The target is a putative pterin-4-alpha-carbinolamine dehydratase from Planctomycetaceae.

Target sequence: MTLQTSSQLGLKHCTACDGNMEPFSRAQAREQIESLAGWELADDGRSIEKRWVMLDFVAAVGFLNQVGQLAEQQGHHPDFHLERYRHVRIVLSTHAVGGLSENDFIMAAKIDQLPVIVKV

Starting minibinder sequence: GKRFIKVFKKQLKNEDNPQRIVNYAEMAIWYMFYYADEDSELYEILEAFEDNPEYKELLKELKKGKGDDKEDSIKFKEILIEYAEELIEELEEQ

Predicted starting complex, target first:
Amino acid sequence: MTLQTSSQLGLKHCTACDGNMEPFSRAQAREQIESLAGWELADDGRSIEKRWVMLDFVAAVGFLNQVGQLAEQQGHHPDFHLERYRHVRIVLSTHAVGGLSENDFIMAAKIDQLPVIVKV
Amino acid sequence: GKRFIKVFKKQLKNEDNPQRIVNYAEMAIWYMFYYADEDSELYEILEAFEDNPEYKELLKELKKGKGDDKEDSIKFKEILIEYAEELIEELEEQ
Repeated sequence: MTLQTSSQLGLKHCTACDGNMEPFSRAQAREQIESLAGWELADDGRSIEKRWVMLDFVAAVGFLNQVGQLAEQQGHHPDFHLERYRHVRIVLSTHAVGGLSENDFIMAAKIDQLPVIVKV
Repeated sequence: GKRFIKVFKKQLKNEDNPQRIVNYAEMAIWYMFYYADEDSELYEILEAFEDNPEYKELLKELKKGKGDDKEDSIKFKEILIEYAEELIEELEEQ
């Protein structure tokens, strides 16, 4: 099994998932996520998530707007959580396959290319 | 306010990836629409930035997926930093 780097994933384009496709196994997901700094695999192995503490509310909303534009371009949409005005949590999963697909890891890599304005 | 732009400039100075540099431009414009008034000095600076022909041409070229062009990304980053400095200066006068 060949693992993809964040750079390789970031160059790919999300594709439609057929409900007959197999989701990544927990083991496959754990291996792939190692190349994606700060992303964590859920206990059930069916999603990945990452958290940021932004500088302020507008920095958080601006980041989410860019994630939203990316999601529309790719046709693959994460869950967005904005709490305590500047704490962002993004959760990726593929409903059609009941777990994780390559699209989730592609999106994670692309999201990691977005600027994040944080308090230093 | 000006803390955002100062952190933005500091992070952008250290950014080498062409696609990430393009993403900074989009975030800066988005951020300023929260704070700019149509008649404000900030809005005028933003309009001059968006209407800059060199900025527009470089953005178009970088978005074509030729964002690996090192020379174009350096020029684009310099334009962004200059506009960030103009925004900081204006905010410090207010």

Every structure and binding outcome here is a computed prediction, with no laboratory measurement behind it.

The first variant changes the binder's methionine 27 to leucine and ranks higher than the starting design. From helix 2, methionine lies against the target's Gly62, Gln66 and Pro115. Leucine keeps these contacts and adds target Ile117, suggesting that a branched hydrophobic side chain fits better between the target's helix and loop. This variant becomes the baseline, the design on which further replacements are made.

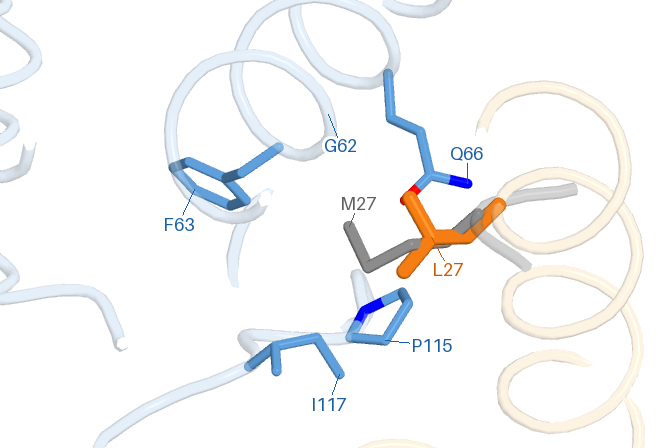
Methionine 27 to leucine, with the old side chain in gray, the new one in orange, and target Gly62, Phe63, Gln66, Pro115 and Ile117 in blue. The close-ups each come from a single predicted structure, whose polar contacts are dashed; some don't hold up in repeat predictions, and the text doesn't count them.

Changing arginine 3 to leucine, lysine 10 to valine and tyrosine 31 to histidine is predicted to be strongly deleterious. In the baseline, binder Arg3 touches target Leu55, Lys10 grazes target Val120, and Tyr31 covers target Val58. The variant cannot be placed reliably on the target. A smaller, more polar histidine may cover valine poorly, but its effect is not isolated. The baseline stays.

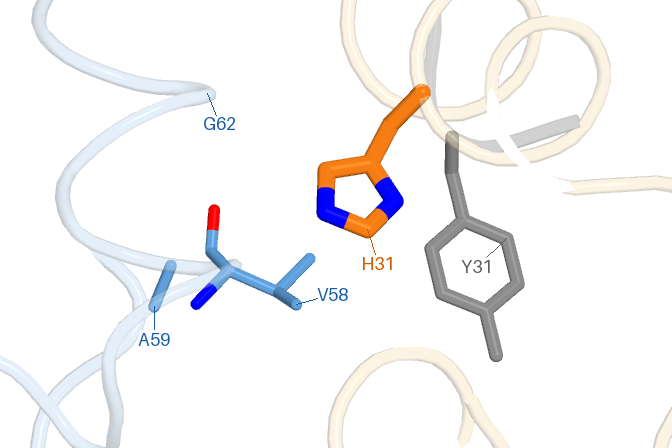
Tyrosine 31 to histidine, laid onto the baseline's pose, with target Val58, Ala59 and Gly62.

With phenylalanine 8 changed to alanine, the design ranks lower and is set aside. The ring extends from binder helix 1 to meet target Ile117. Alanine's methyl group is probably too short to supply that hydrophobic contact, although the variant's position on the target is uncertain.

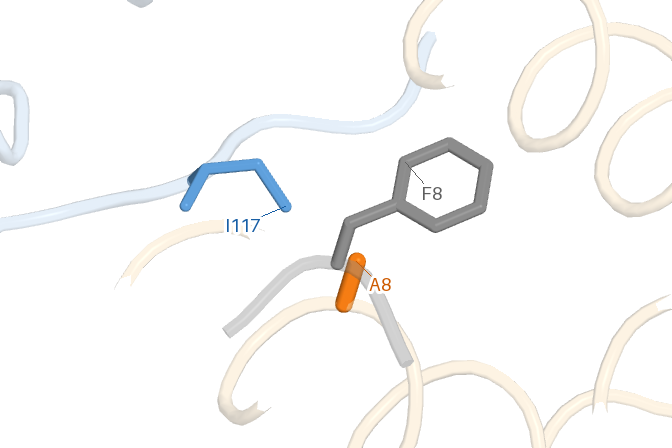
Phenylalanine 8 to alanine, with target Ile117.

The replacement of glutamine 11 to serine is expected to give a much weaker binder and is dropped. Gln11, on binder helix 1, forms a hydrogen bond to the backbone of target Val116. No dependable binding arrangement emerges with serine. It can also form hydrogen bonds, so the likely problem is reach: a polar group must be held at the right distance from its partner.

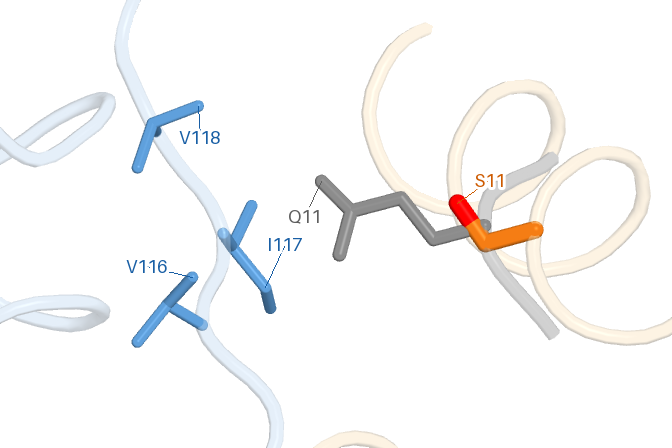
Glutamine 11 to serine, with target Val116, Ile117 and Val118.

A variant combining arginine 3 to glutamate, lysine 9 to leucine and aspartate 69 to leucine ranks higher. Binder position 3 still rests on target Leu55 despite the charge reversal, while positions 9 in helix 1 and 69 in helix 5 make no lasting target contact before or after. The contacts do not explain the gain, and all three replacements enter the baseline together.

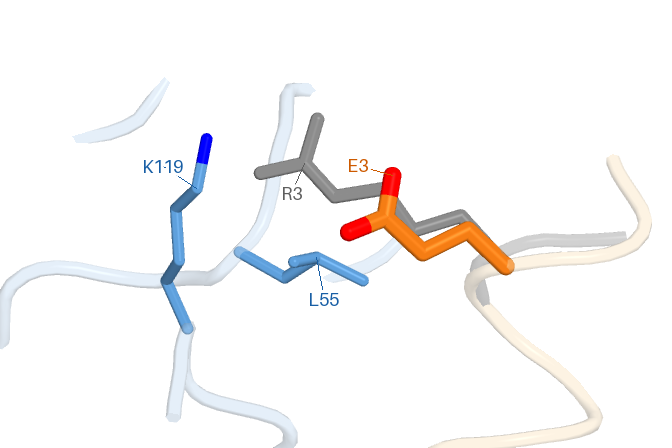
Arginine 3 to glutamate, with target Leu55 and Lys119.

Changing glutamine 11 to arginine, arginine 20 to tyrosine and leucine 27 to proline gives a design that ranks far lower, with no trustworthy model of the complex. All three sites engage the target in the baseline, through its Val116 backbone, its Gln113 and the patch around its Pro115, respectively. Proline lacks the amide hydrogen that a helix uses for bonding and could distort helix 2, but either accompanying replacement may also do harm. None is kept.

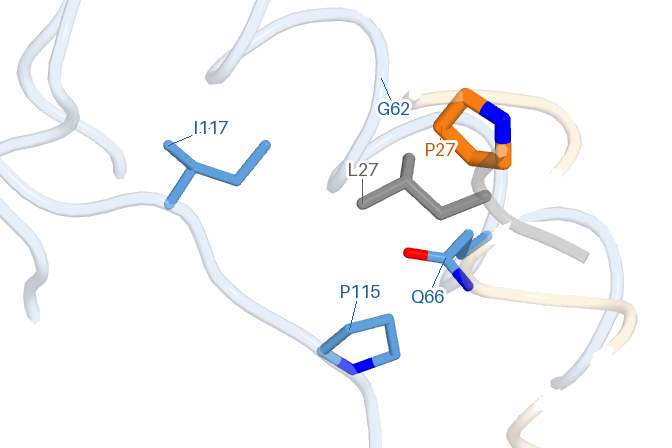
Leucine 27 to proline, with target Gly62, Gln66, Pro115 and Ile117.

Tryptophan 30 to threonine is predicted to be deleterious. The broad indole ring on binder helix 2 spans target Val58, Val61, Gly62 and Asn65, whereas threonine holds no steady contact. Binder Tyr34 picks up a contact with target Val58, apparently too little to compensate. Glycine leaves room on a helix surface that a large ring can fill, which may explain the preference. Tryptophan stays.

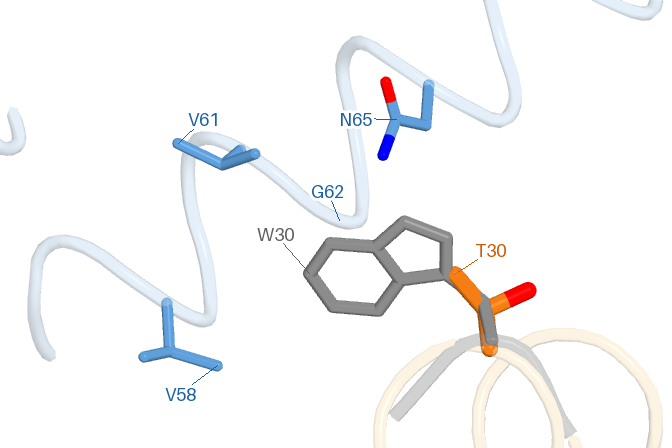
Tryptophan 30 to threonine, with target Val58, Val61, Gly62 and Asn65.

Together, phenylalanine 4 to tyrosine, lysine 10 to glutamate and asparagine 17 to glutamine are expected to make a far weaker binder. Of these binder residues, only Phe4 consistently touches the target, at Val58, Ala59 and Ile117. An added hydroxyl might be poorly tolerated among those nonpolar neighbors, but the variant's placement is unresolved and the replacements cannot be judged separately. The baseline is unchanged.

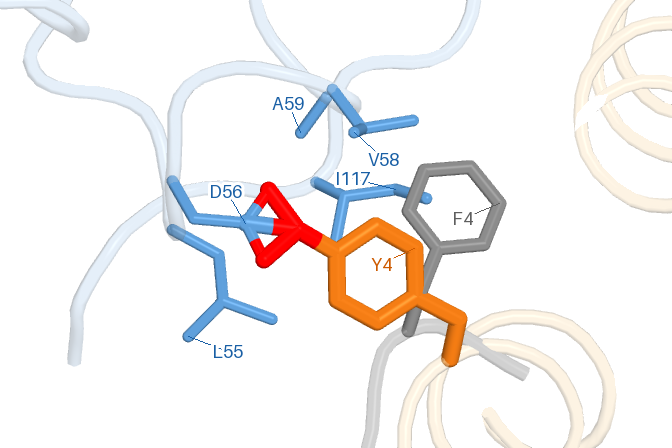
Phenylalanine 4 to tyrosine, with target Leu55, Asp56, Val58, Ala59 and Ile117.

The next variant changes glutamate 3 to methionine, phenylalanine 8 to aspartate and asparagine 17 to serine, and it ranks far lower. In the baseline, binder Glu3 meets target Leu55 and Phe8 meets target Ile117, while the loop residue Asn17 has no regular target partner. The new contacts cannot be assigned. Losing the ring at position 8 is a plausible cause, consistent with the alanine result, and a charge beside isoleucine could add to the cost. The set is discarded.

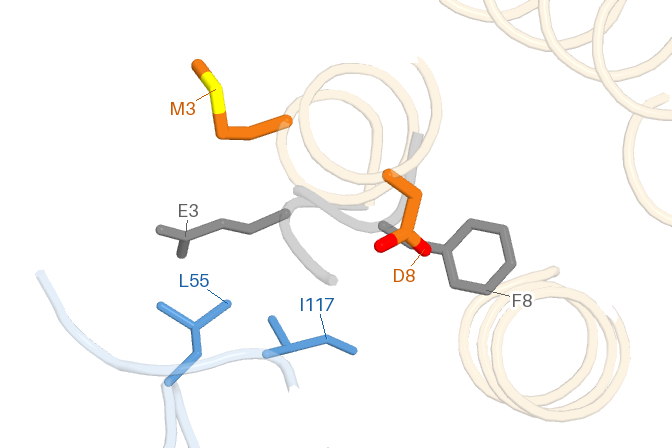
Phenylalanine 8 to aspartate and glutamate 3 to methionine, with target Leu55 and Ile117.

Combining phenylalanine 4 to aspartate, asparagine 17 to serine and tyrosine 24 to lysine is predicted to be highly deleterious, so the baseline holds. Charged side chains replace both binder Phe4, in its hydrophobic patch, and binder Tyr24, which leans on target Pro115. Either exchange could spoil nonpolar packing, though the modelled complex is too uncertain to show how.

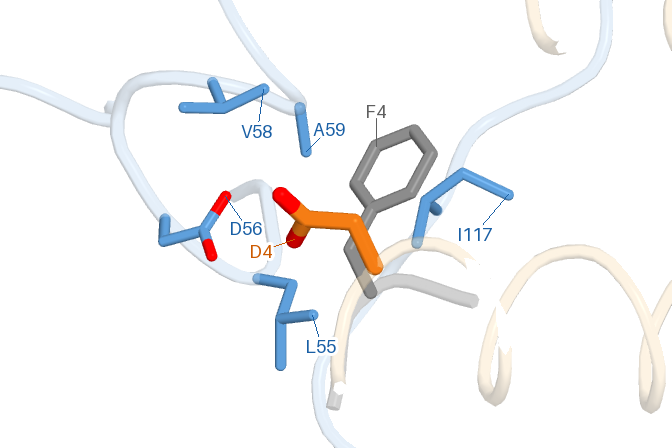
Phenylalanine 4 to aspartate, laid onto the baseline's pose, with target Leu55, Asp56, Val58, Ala59 and Ile117.

Alanine 84 to valine is predicted to be beneficial and joins the baseline. Neither residue maintains a target contact from this site in binder helix 5. Elsewhere, binder Val7 gains a contact with target Leu55. The larger side chain may adjust the packing of the binder's own helices and so act on the interface indirectly.

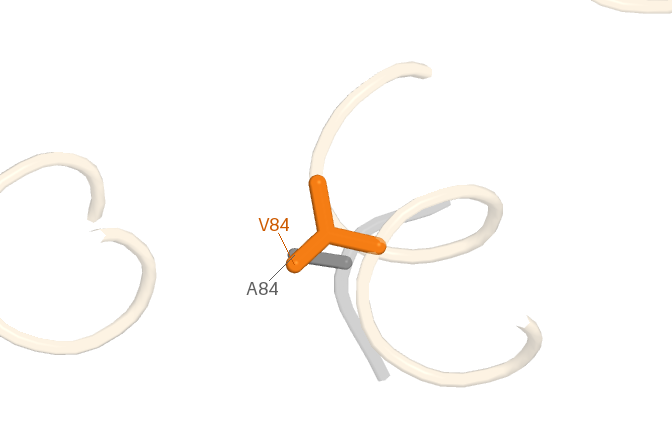
Alanine 84 to valine, with no target residue close enough to draw.

Tried alone, phenylalanine 4 to aspartate ranks lower. The ring's contacts with target Val58, Ala59 and Ile117 disappear, and the new carboxylate sits near the like charge of target Asp56. Binder Gln11 and Leu27 also lose their packing against target Ile117, although binder Tyr34 gains a contact with target Val58. Lost hydrophobic packing and charge repulsion probably both contribute, and phenylalanine is retained.

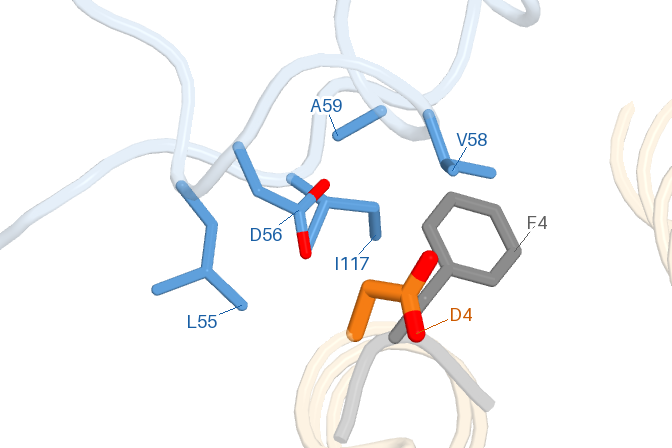
Phenylalanine 4 to aspartate, with target Leu55, Asp56, Val58, Ala59 and Ile117.

Changing tyrosine 35 to lysine is expected to yield a stronger binder, and the replacement is carried forward. Tyr35 on binder helix 2 touches target Val58. Lysine has no persistent target contact, but the neighboring binder Tyr34 now meets that valine. Giving up a contact may therefore be affordable when an adjacent residue takes it over.

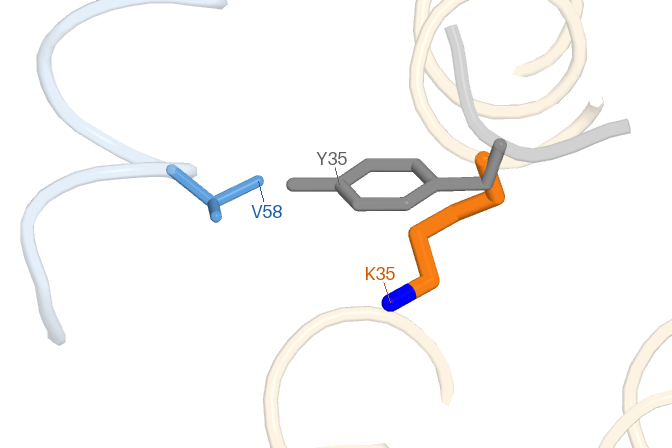
Tyrosine 35 to lysine, with target Val58.

The variant changing tryptophan 30 to phenylalanine ranks lower. The smaller ring still lies against target Val61, Gly62 and Asn65 but no longer reaches Val58. Read alongside the threonine result, this suggests that the site rewards the full breadth of the indole, beyond aromatic character alone. The baseline keeps tryptophan.

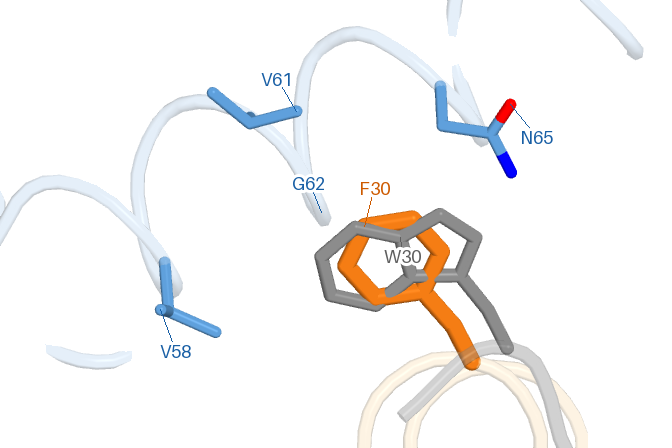
Tryptophan 30 to phenylalanine, with target Val58, Val61, Gly62 and Asn65.

Pairing methionine 32 to valine with tyrosine 34 to phenylalanine is predicted to be beneficial, and both helix 2 replacements are adopted. Binder position 32 has no stable target contact in either form, and position 34 touches target Val58 with either ring. Removing the hydroxyl may suit that nonpolar neighbor, but an effect of Val32 within the binder is also possible.

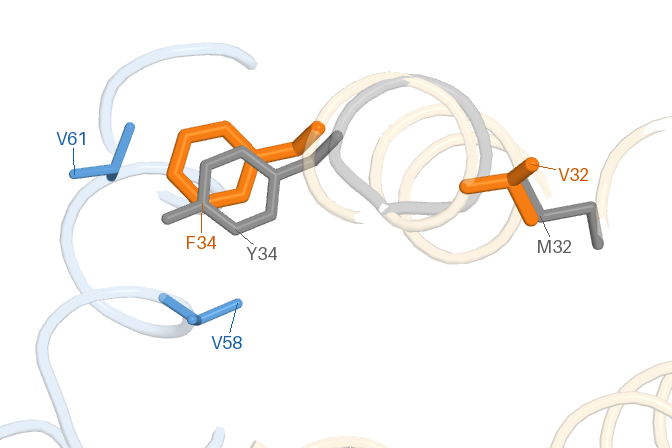
Tyrosine 34 to phenylalanine and methionine 32 to valine, with target Val58 and Val61.

Changing lysine 2 to leucine, valine 7 to isoleucine and arginine 20 to isoleucine is predicted to be roughly neutral. Binder position 2 still lacks a steady target partner, position 7 keeps target Leu55 and Ile117, and position 20 keeps target Gln113. The added hydrophobicity brings no new contacts at these sites, and the baseline remains.

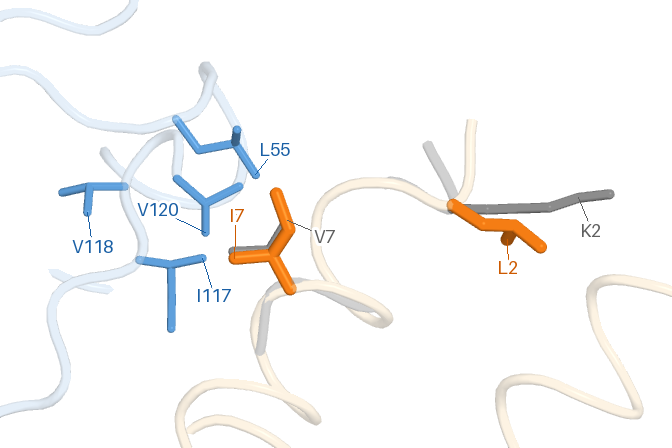
Valine 7 to isoleucine and lysine 2 to leucine, with target Leu55, Ile117, Val118 and Val120.

The best design overall carries Glu3, Leu9, Leu27, Val32, Phe34, Lys35, Leu69 and Val84. It ranks far higher than the starting design, and its interface is predicted with confidence.

Final sequence: GKEFIKVFLKQLKNEDNPQRIVNYAELAIWYVFFKADEDSELYEILEAFEDNPEYKELLKELKKGKGDLKEDSIKFKEILIEYVEELIEELEEQ

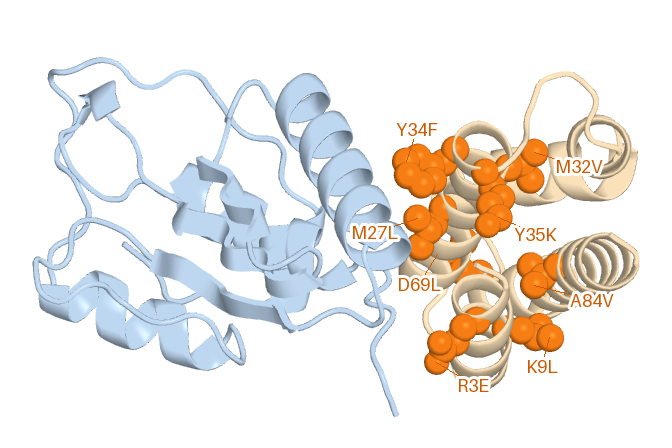
The whole final complex, with the target in pale blue, the binder in pale orange and the side chains that differ from the start as orange spheres.

The predictions favor a binder that covers a largely hydrophobic surface, formed by the target's helix from Val58 to Gln66 and its loop from Pro115 to Val118. On binder helix 1, they favor phenylalanines at positions 4 and 8 against target Ile117, supported by a branched nonpolar residue at 7. They also favor glutamine at 11, which in the final model forms hydrogen bonds to the backbone of target Val116 and Val118.

On binder helix 2, the preferred residues are leucine at 27 and tryptophan at 30, both over target Gly62. Around them, binder Tyr24 meets target Pro115, and the rings at binder positions 31 and 34 cover target Val58, though none of these three is tested alone. Binder Asn23, never varied, supplies hydrogen bonds to target Gln66 and Gln113.

The predictions disfavor shrinking binder residues 8, 11 or 30, and placing a negative charge at position 4 near target Asp56. Proline within helix 2 and charges in place of Phe8 or Tyr24 also look risky, on the evidence of combined replacements. With the central contacts preserved, predicted gains can still come from the edge of the interface and from positions that do not touch the target.